Researcher: This site mixes exposed hydrophobic side chains with lysines and arginines, so a binder has to cover greasy surface while accommodating charge. The target is the ATPase component of an ABC-type transport system from Lapidilactobacillus concavus, and the binder is a helical miniprotein of 90 residues.

Target: MSFVSHGHTVIDHLNLKAEQGDFLAICGSEGSGKSALLKIISTLLEPTSGIVSITDDTAVRMGITAYRQQVAFCFQKPILFGRTVRDNLTFPFKLRHTTLDLGLVEQYFRAALLPATTMDRLICELSMGEKQLIVLIRNLLLLPKVLLLDEITADVDEQEKTQLHRLIQQAHQQGMMVIMATLDRGILPLATRHLKLANGKLESKVQTEDEMTNIIRL

Starting binder: MKEILEDILEMFEELAEEIEEDEDLSEEEKRERREQLFQIFRNLLSFAPDQPDLKGEDFERLRKMFNAGEADEEFIEIFRRVLERLIENA

Computed backbone of the complex, before any changes:
């Protein structure tokens, strides 16, 4: 697939295949196309040419709305709403007409080294790293099949980076496919595959001319 | 559903106002924030059980503007109209 923006090729004839249990670390300099690639996989951007699809275990192609529910995307700049952490964690379940699983919240807080009192903190009191932790947990609570992470460790301190690594590792261990665009070398031991993106193309040891599609198997 | 969509509109308006009234942000920074706001709320709406179908001329214009990186002040107003129509039709 390819993506062109403002007359410039951002993604150039890229082929990527990912499978259940993969943790892809995609490295590359600024302007390499990492964020555009993740946004295309999430269906936030439409590719200029080519296709993106996910099939379930039976190879049945899911519709766009069901696909979006299976794919979580954490942006480099976290956006939180409402007044409290609790507001942010509960609101998606209000939309679903369901209730928040507090046991699962406790598990993710423990994995992230966050005290239970975090639930009652005001959004305006949170650091950038704390906001990233809350957004990640908000997405994990929805139990997605695919977790897309766009430079979420870029603007956080070393302790917060460790906390994020712990959450990401737990998500992967629980069976989520992880695709992370990052310059964070600390993530490399956690990833199962390491890919480099340069000038909109993959320099991947797993990419071959025989891989003709961007199909992600769940 | 109508009450939940009204809550979404209120949250959208608060965040949009914070972007537009922040005198310390450059226009480029505001454009990036508007794009992120659209991405977050579009994704949030995908979790509704009736999965409100974002359709119509205004939504298609938003998609084109977003893909082109052209999220100006009008982009926010168009998205507000999309949300208002979802509420009206709910």

Modeller: Every structure here, and every verdict on whether binding rises, falls or holds, comes from computation rather than measurement.

Researcher: Binder Gln51 rests on target Thr65, while Ala48 grazes target Gln69 and Leu95, and Gly69 grazes target His6. Can I order A48G, Q51F and G69A without worrying about losing binding?

Modeller: No, predicted binding drops sharply. Ala69 reaches target Leu44, but Phe51 finds no steady partner, and the binder shifts, losing a backbone hydrogen bond to target Gln69. Moving glycines around may reshape the loops.

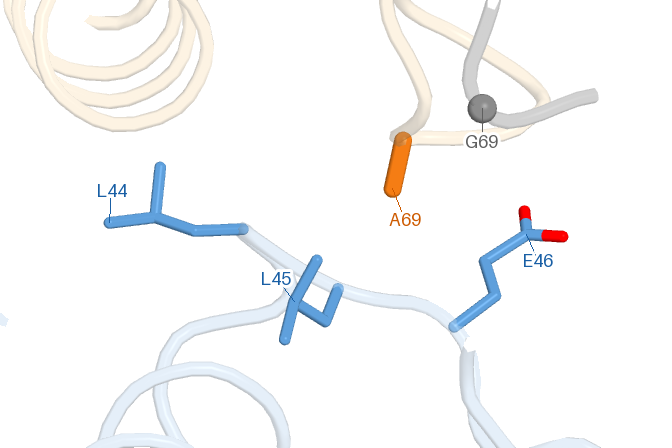
G69A near target Leu44, Leu45 and Glu46, with the old binder overlaid on the new pose: old side chain gray, new orange, target blue. Dashes in these pictures mark polar contacts in a single prediction; the description keeps to bonds found in a majority of the models.

Researcher: Binder Leu37 brushes target Ile79, Pro49 lies against target His97, and Gln51 meets target Thr65. After L37G, P49I and Q51L, how well does it bind?

Modeller: Probably far less well. No reliable pose emerges, so contacts cannot explain it. Glycine may weaken the second helix, and losing proline may loosen the following loop.

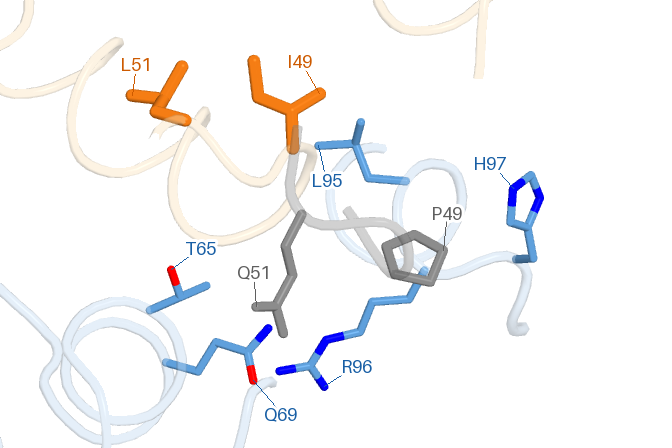
P49I and Q51L overlaid on the earlier pose, near target Thr65, Arg96 and His97.

Researcher: Binder Met11 covers target Phe81 and Phe91, Phe47 contacts target Gln69, Arg96 and Leu142, and Phe79 has no steady partner. Tell me whether M11F, F47W and F79L gain or lose affinity.

Modeller: Neither; predicted affinity is about unchanged, so the starting design stays the running best. Phe11 adds target Gly82, and Trp47 meets target Pro92, Leu95 and Leu142. Both sites seem to tolerate hydrophobic rings.

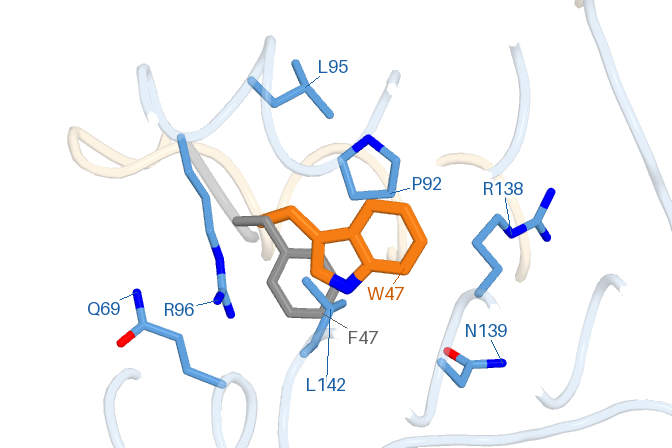
F47W among target Pro92, Leu95, Arg96 and Leu142.

Researcher: What about Q36P, L44I and F47Q? Binder Gln36 skims target Lys77 and Ile79, Leu44 sits on target Leu95, and Phe47 reaches target Leu142. Are they safe to order?

Modeller: No, binding likely drops. Ile44 moves onto target Phe81 and Phe91, and Gln47 retains target Arg96 and Leu142, but the salt bridge from binder Arg63 to target Glu46 disappears. An amide may suit that greasy spot poorly, and proline may distort the helix.

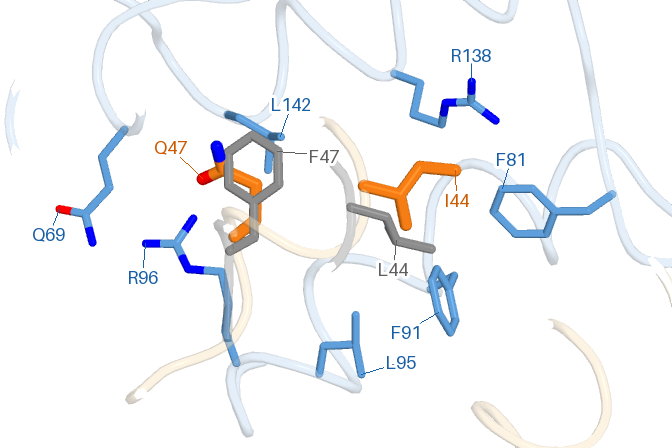
F47Q and L44I near target Phe81, Phe91, Arg96 and Leu142.

Researcher: Binder Glu21, Met65 and Glu88 make no lasting target contact. How is binding after E21N, M65K and E88K?

Modeller: Probably about the same. The replacements make none either, which may be why the added positive charge matters little. They are not kept.

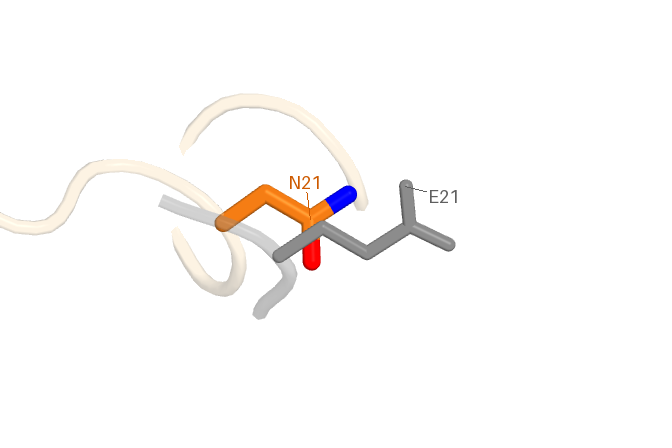
E21N, with no target residue close enough to draw.

Researcher: Binder Ile8 touches target Phe91 and Leu95, Met11 covers target Phe81 and Phe91, and Gly69 skims target His6. Do I8Y, M11K and G69A gain or lose affinity?

Modeller: They lose a great deal in the prediction, leaving no trustworthy pose. Burying lysine against phenylalanines could be costly, though the other mutations may contribute.

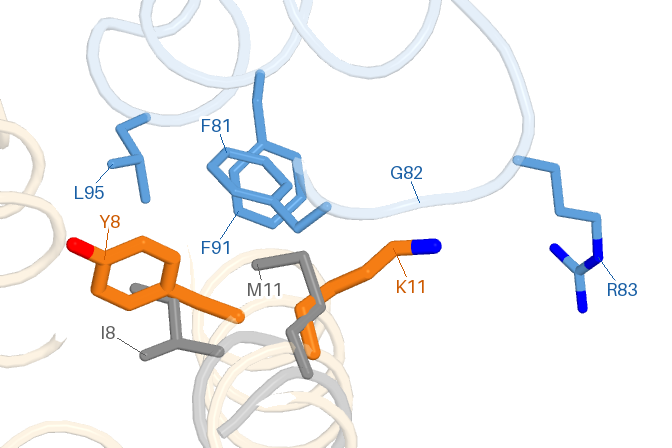
M11K and I8Y near target Phe81, Phe91 and Leu95.

Researcher: Binder Leu44 contacts target Leu95, and the backbones of Ser46 and Ala68 hydrogen-bond to target Gln69 and His6. Can I safely order L44A, S46G and A68N?

Modeller: No, expect weaker binding. Ala44 and Gly46 keep their partners, but Asn68 loses the hydrogen bond. The binder shifts, trading contacts at target Phe75 for others, including a salt bridge to target Lys77. The smaller side chains may brace it less well.

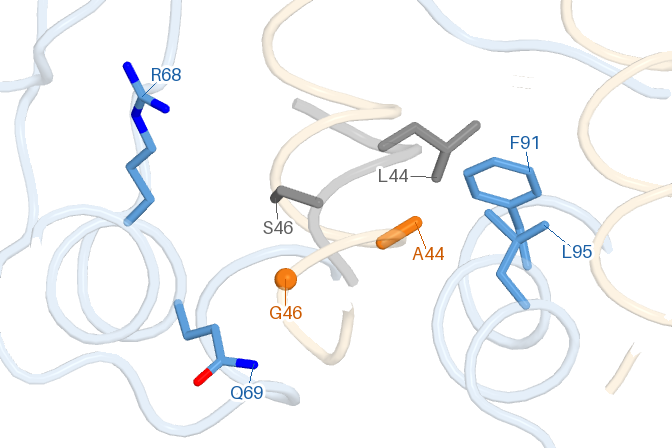
L44A and S46G near target Gln69, Phe91 and Leu95.

Researcher: Binder Ile8 lies on target Phe91 and Leu95, Leu15 on target Ile79, and Phe47 by target Arg96 and Leu142. How does it bind after I8F, L15N and F47Y?

Modeller: Probably less well. Tyr47 gains hydrogen bonds to target Arg96 and Asn139, but Phe8 moves to target Phe81 and Asn15 loses contact. The new bonds apparently cannot repay the disturbed packing along the first helix.

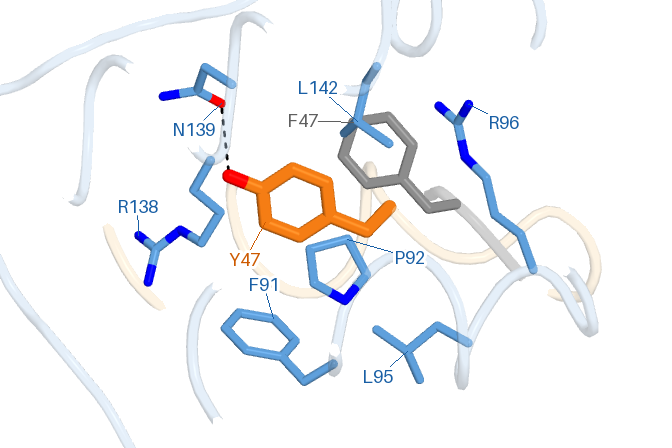
F47Y among target Pro92, Arg96, Asn139 and Leu142.

Researcher: Binder Arg42 sits near the like-charged target Arg68, and Pro49 leans on target His97. Is affinity gained or lost with R42D and P49W?

Modeller: Lost, by the prediction. Asp42 only grazes target Arg68, Trp49 finds no stable partner, and binder Phe47 leaves target Leu142. Relieving the repulsion may be worth less than the proline's grip.

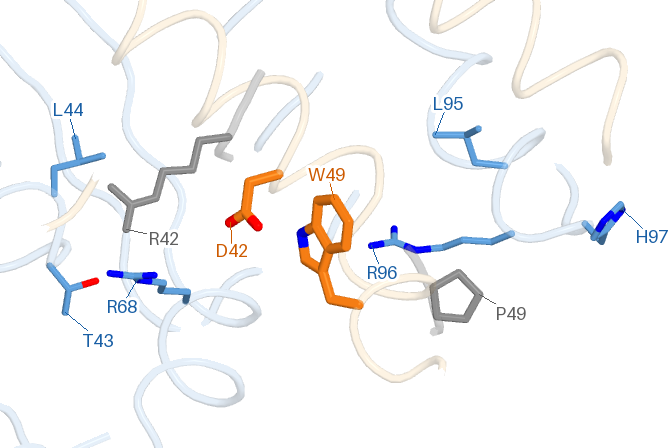
R42D and P49W near target Arg68, Arg96 and His97.

Researcher: Binder Ile8 meets target Phe91 and Leu95, Leu37 skims target Ile79, and Ala48 skims target Gln69 and Leu95. Can I order I8Y, L37F and A48I without losing binding?

Modeller: No, it likely weakens. Tyr8 trades target Leu95 for Phe81, Phe37 adds nothing, and Ile48 has no steady contact. Every mutant with a ring at position 8 fares worse, hinting at a poor fit, though none isolates it.

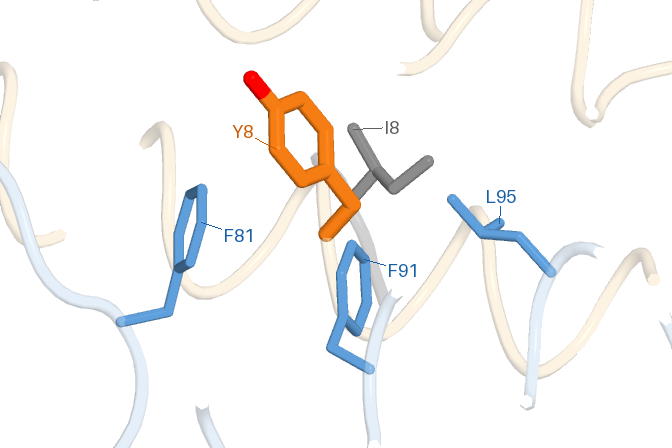
I8Y beside target Phe81, Phe91 and Leu95.

Researcher: Binder Ile4 rests on target Leu95, and Phe47 on target Gln69, Arg96 and Leu142. After I4L and F47L, how well does it bind?

Modeller: Probably far better, and this becomes the running best. Leu4 reaches target Lys94 as well as Leu95, while Leu47 swaps target Gln69 for Pro92. Leucine may nestle into that hollow better than a flat ring, but the credit belongs to the pair.

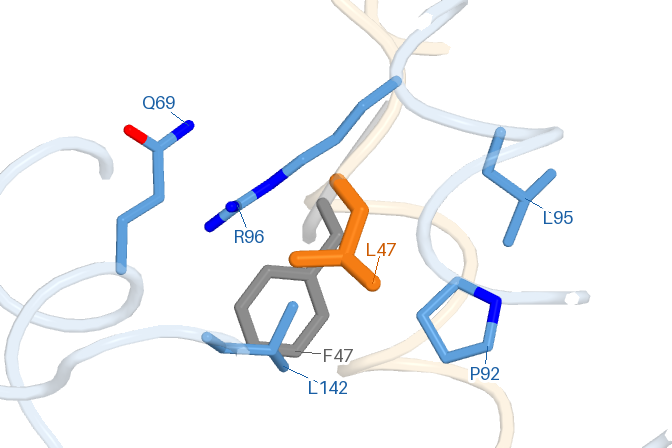
F47L among target Pro92, Arg96 and Leu142.

Researcher: Now binder Arg33 brushes target Lys77 and Ile79, Glu35 forms a salt bridge with target Lys39, and Leu47 contacts target Pro92, Arg96 and Leu142. Tell me how R33V, E35D and L47F affect affinity.

Modeller: Predicted affinity falls steeply, with no dependable pose. That fits a preference for leucine at 47, but the starting design docks with phenylalanine there, so valine and aspartate, both poorer helix formers, may share the blame.

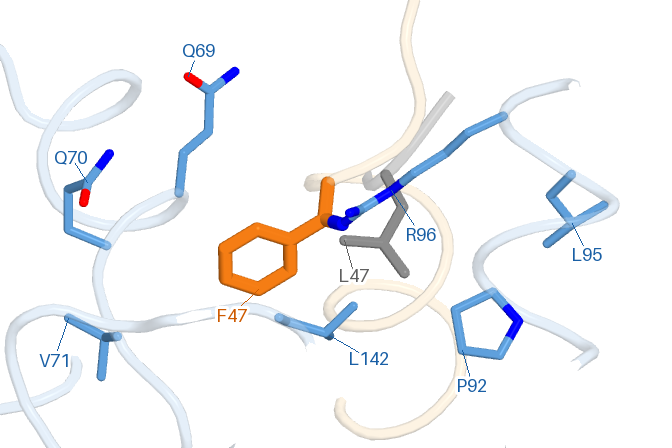
L47F near target Gln69, Pro92, Arg96 and Leu142.

Researcher: Binder Met11 covers target Phe81 and Phe91, Leu15 touches target Ile79, and Glu35 pairs with target Lys39. Are M11A, L15V and E35K safe to order?

Modeller: No, binding likely drops a long way. Val15 keeps its partner, but Ala11 loses target Phe91 and Lys35 forfeits the salt bridge. Thinner hydrophobic cover and a like charge near target Lys39 are plausible causes.

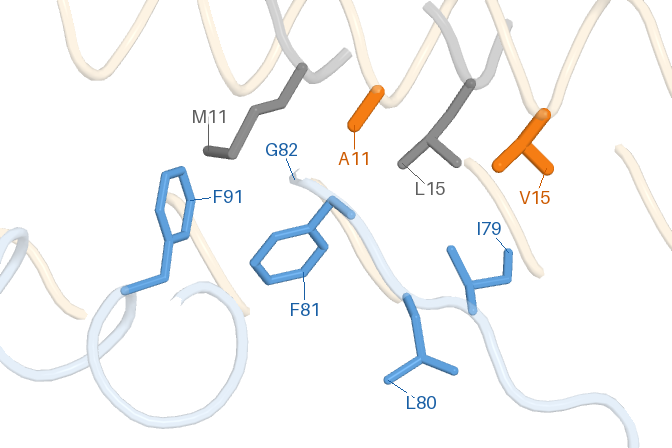
M11A and L15V near target Ile79, Phe81 and Phe91.

Researcher: With Met11 and Glu35 placed as before, and binder Gln39 against target Leu44 and Phe75, how is binding after M11Y, E35M and Q39Y?

Modeller: Probably better, giving a new running best. Tyr11 adds target Gly82, and Tyr39 adds packing and a hydrogen bond to the backbone of target Phe73. Met35 lies along target Lys39 and Leu44, while binder Glu32 takes over the salt bridge. Together they seem to cover more greasy surface without abandoning the charge.

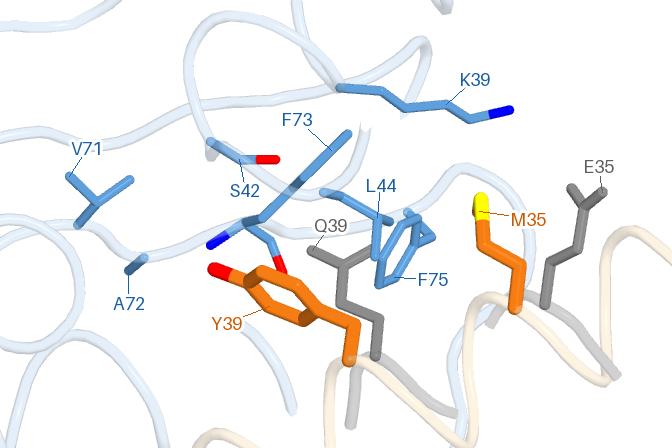
Q39Y and E35M near target Lys39, Leu44, Phe73 and Phe75.

Researcher: Binder Asn43 just reaches target Val71, Phe66 now only brushes target Leu45, and Asp53 has no steady partner. Do N43Q, D53E and F66I gain or lose affinity?

Modeller: They gain, as modelled, and are carried forward. Gln43 hydrogen-bonds to the backbone of target Arg68, perhaps through its longer reach. Ile66 settles on target Leu44, and binder Arg42 gains hydrogen bonds to target Ser42 and Thr43. Glu53 remains unengaged.

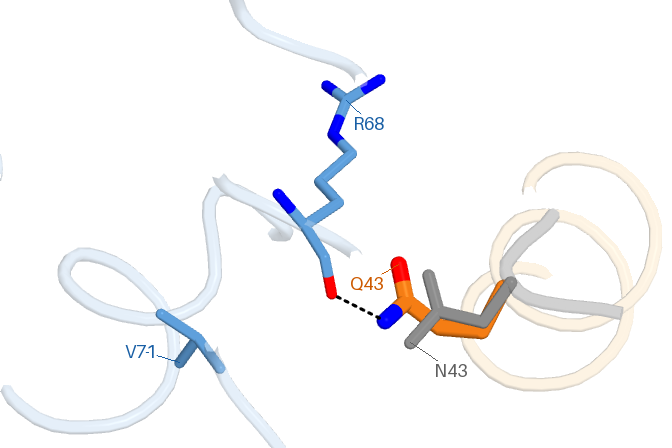
N43Q beside target Arg68 and Val71.

Researcher: Binder Glu60, Lys64 and Ala71 have no steady target contacts. Can I order E60D, K64R and A71L without worry?

Modeller: Yes, predicted binding holds steady, presumably because the replacements also stay off the interface. The running best is unchanged.

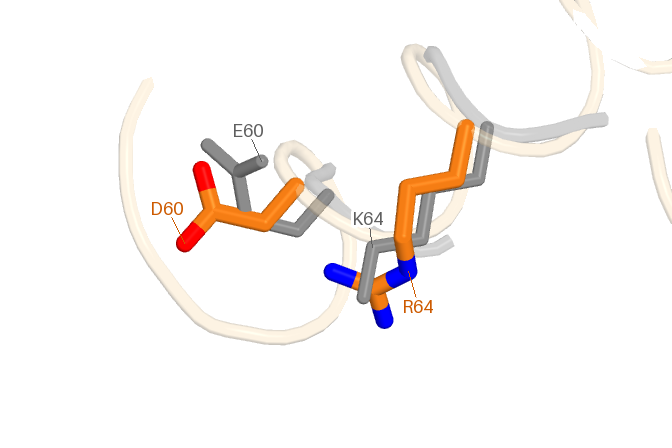
E60D and K64R, with no target residue near enough to draw.

Researcher: Which design is best overall, and what does this target want?

Modeller: The best carries I4L, M11Y, E35M, Q39Y, N43Q, F47L, D53E and F66I, and is predicted to bind far better than the start.

Final binder: MKELLEDILEYFEELAEEIEEDEDLSEEEKRERRMQLFYIFRQLLSLAPDQPELKGEDFERLRKMINAGEADEEFIEIFRRVLERLIENA

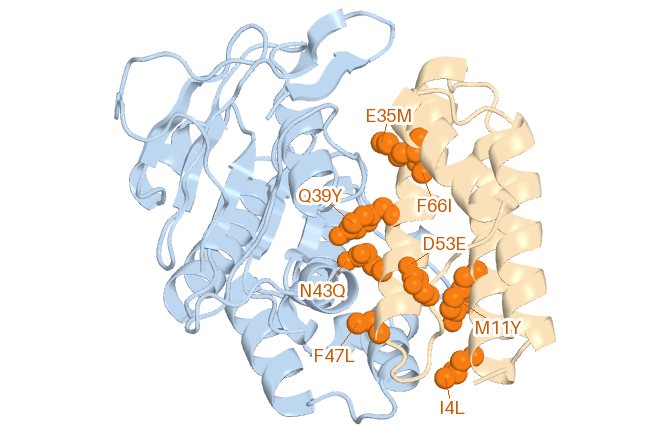
The final complex, with the target pale blue, the binder pale orange and changed side chains as orange spheres.

Modeller: Mutations come in groups, so individual preferences are inferences. The predictions favor broad hydrophobic cover of target Ile79, Phe81, Phe91 and Leu95, using binder Leu4, Ile8, Leu15, Leu44 and a large uncharged residue such as Tyr11. They favor binder Leu47 against target Pro92 and Leu142, with Pro49 beside target His97. Around target Leu44 and Phe75, they favor binder Met35, Tyr39 and Ile66. Binder Tyr39, Arg42 and Gln43 supply hydrogen bonds to the target backbone, while Glu32 and Arg63 pair with target Lys39 and Glu46.

They disfavor rings at binder position 8, small or charged residues at 11, lysine at 35, polar groups at 47, replacing Pro49, and glycine or proline introduced into the second helix.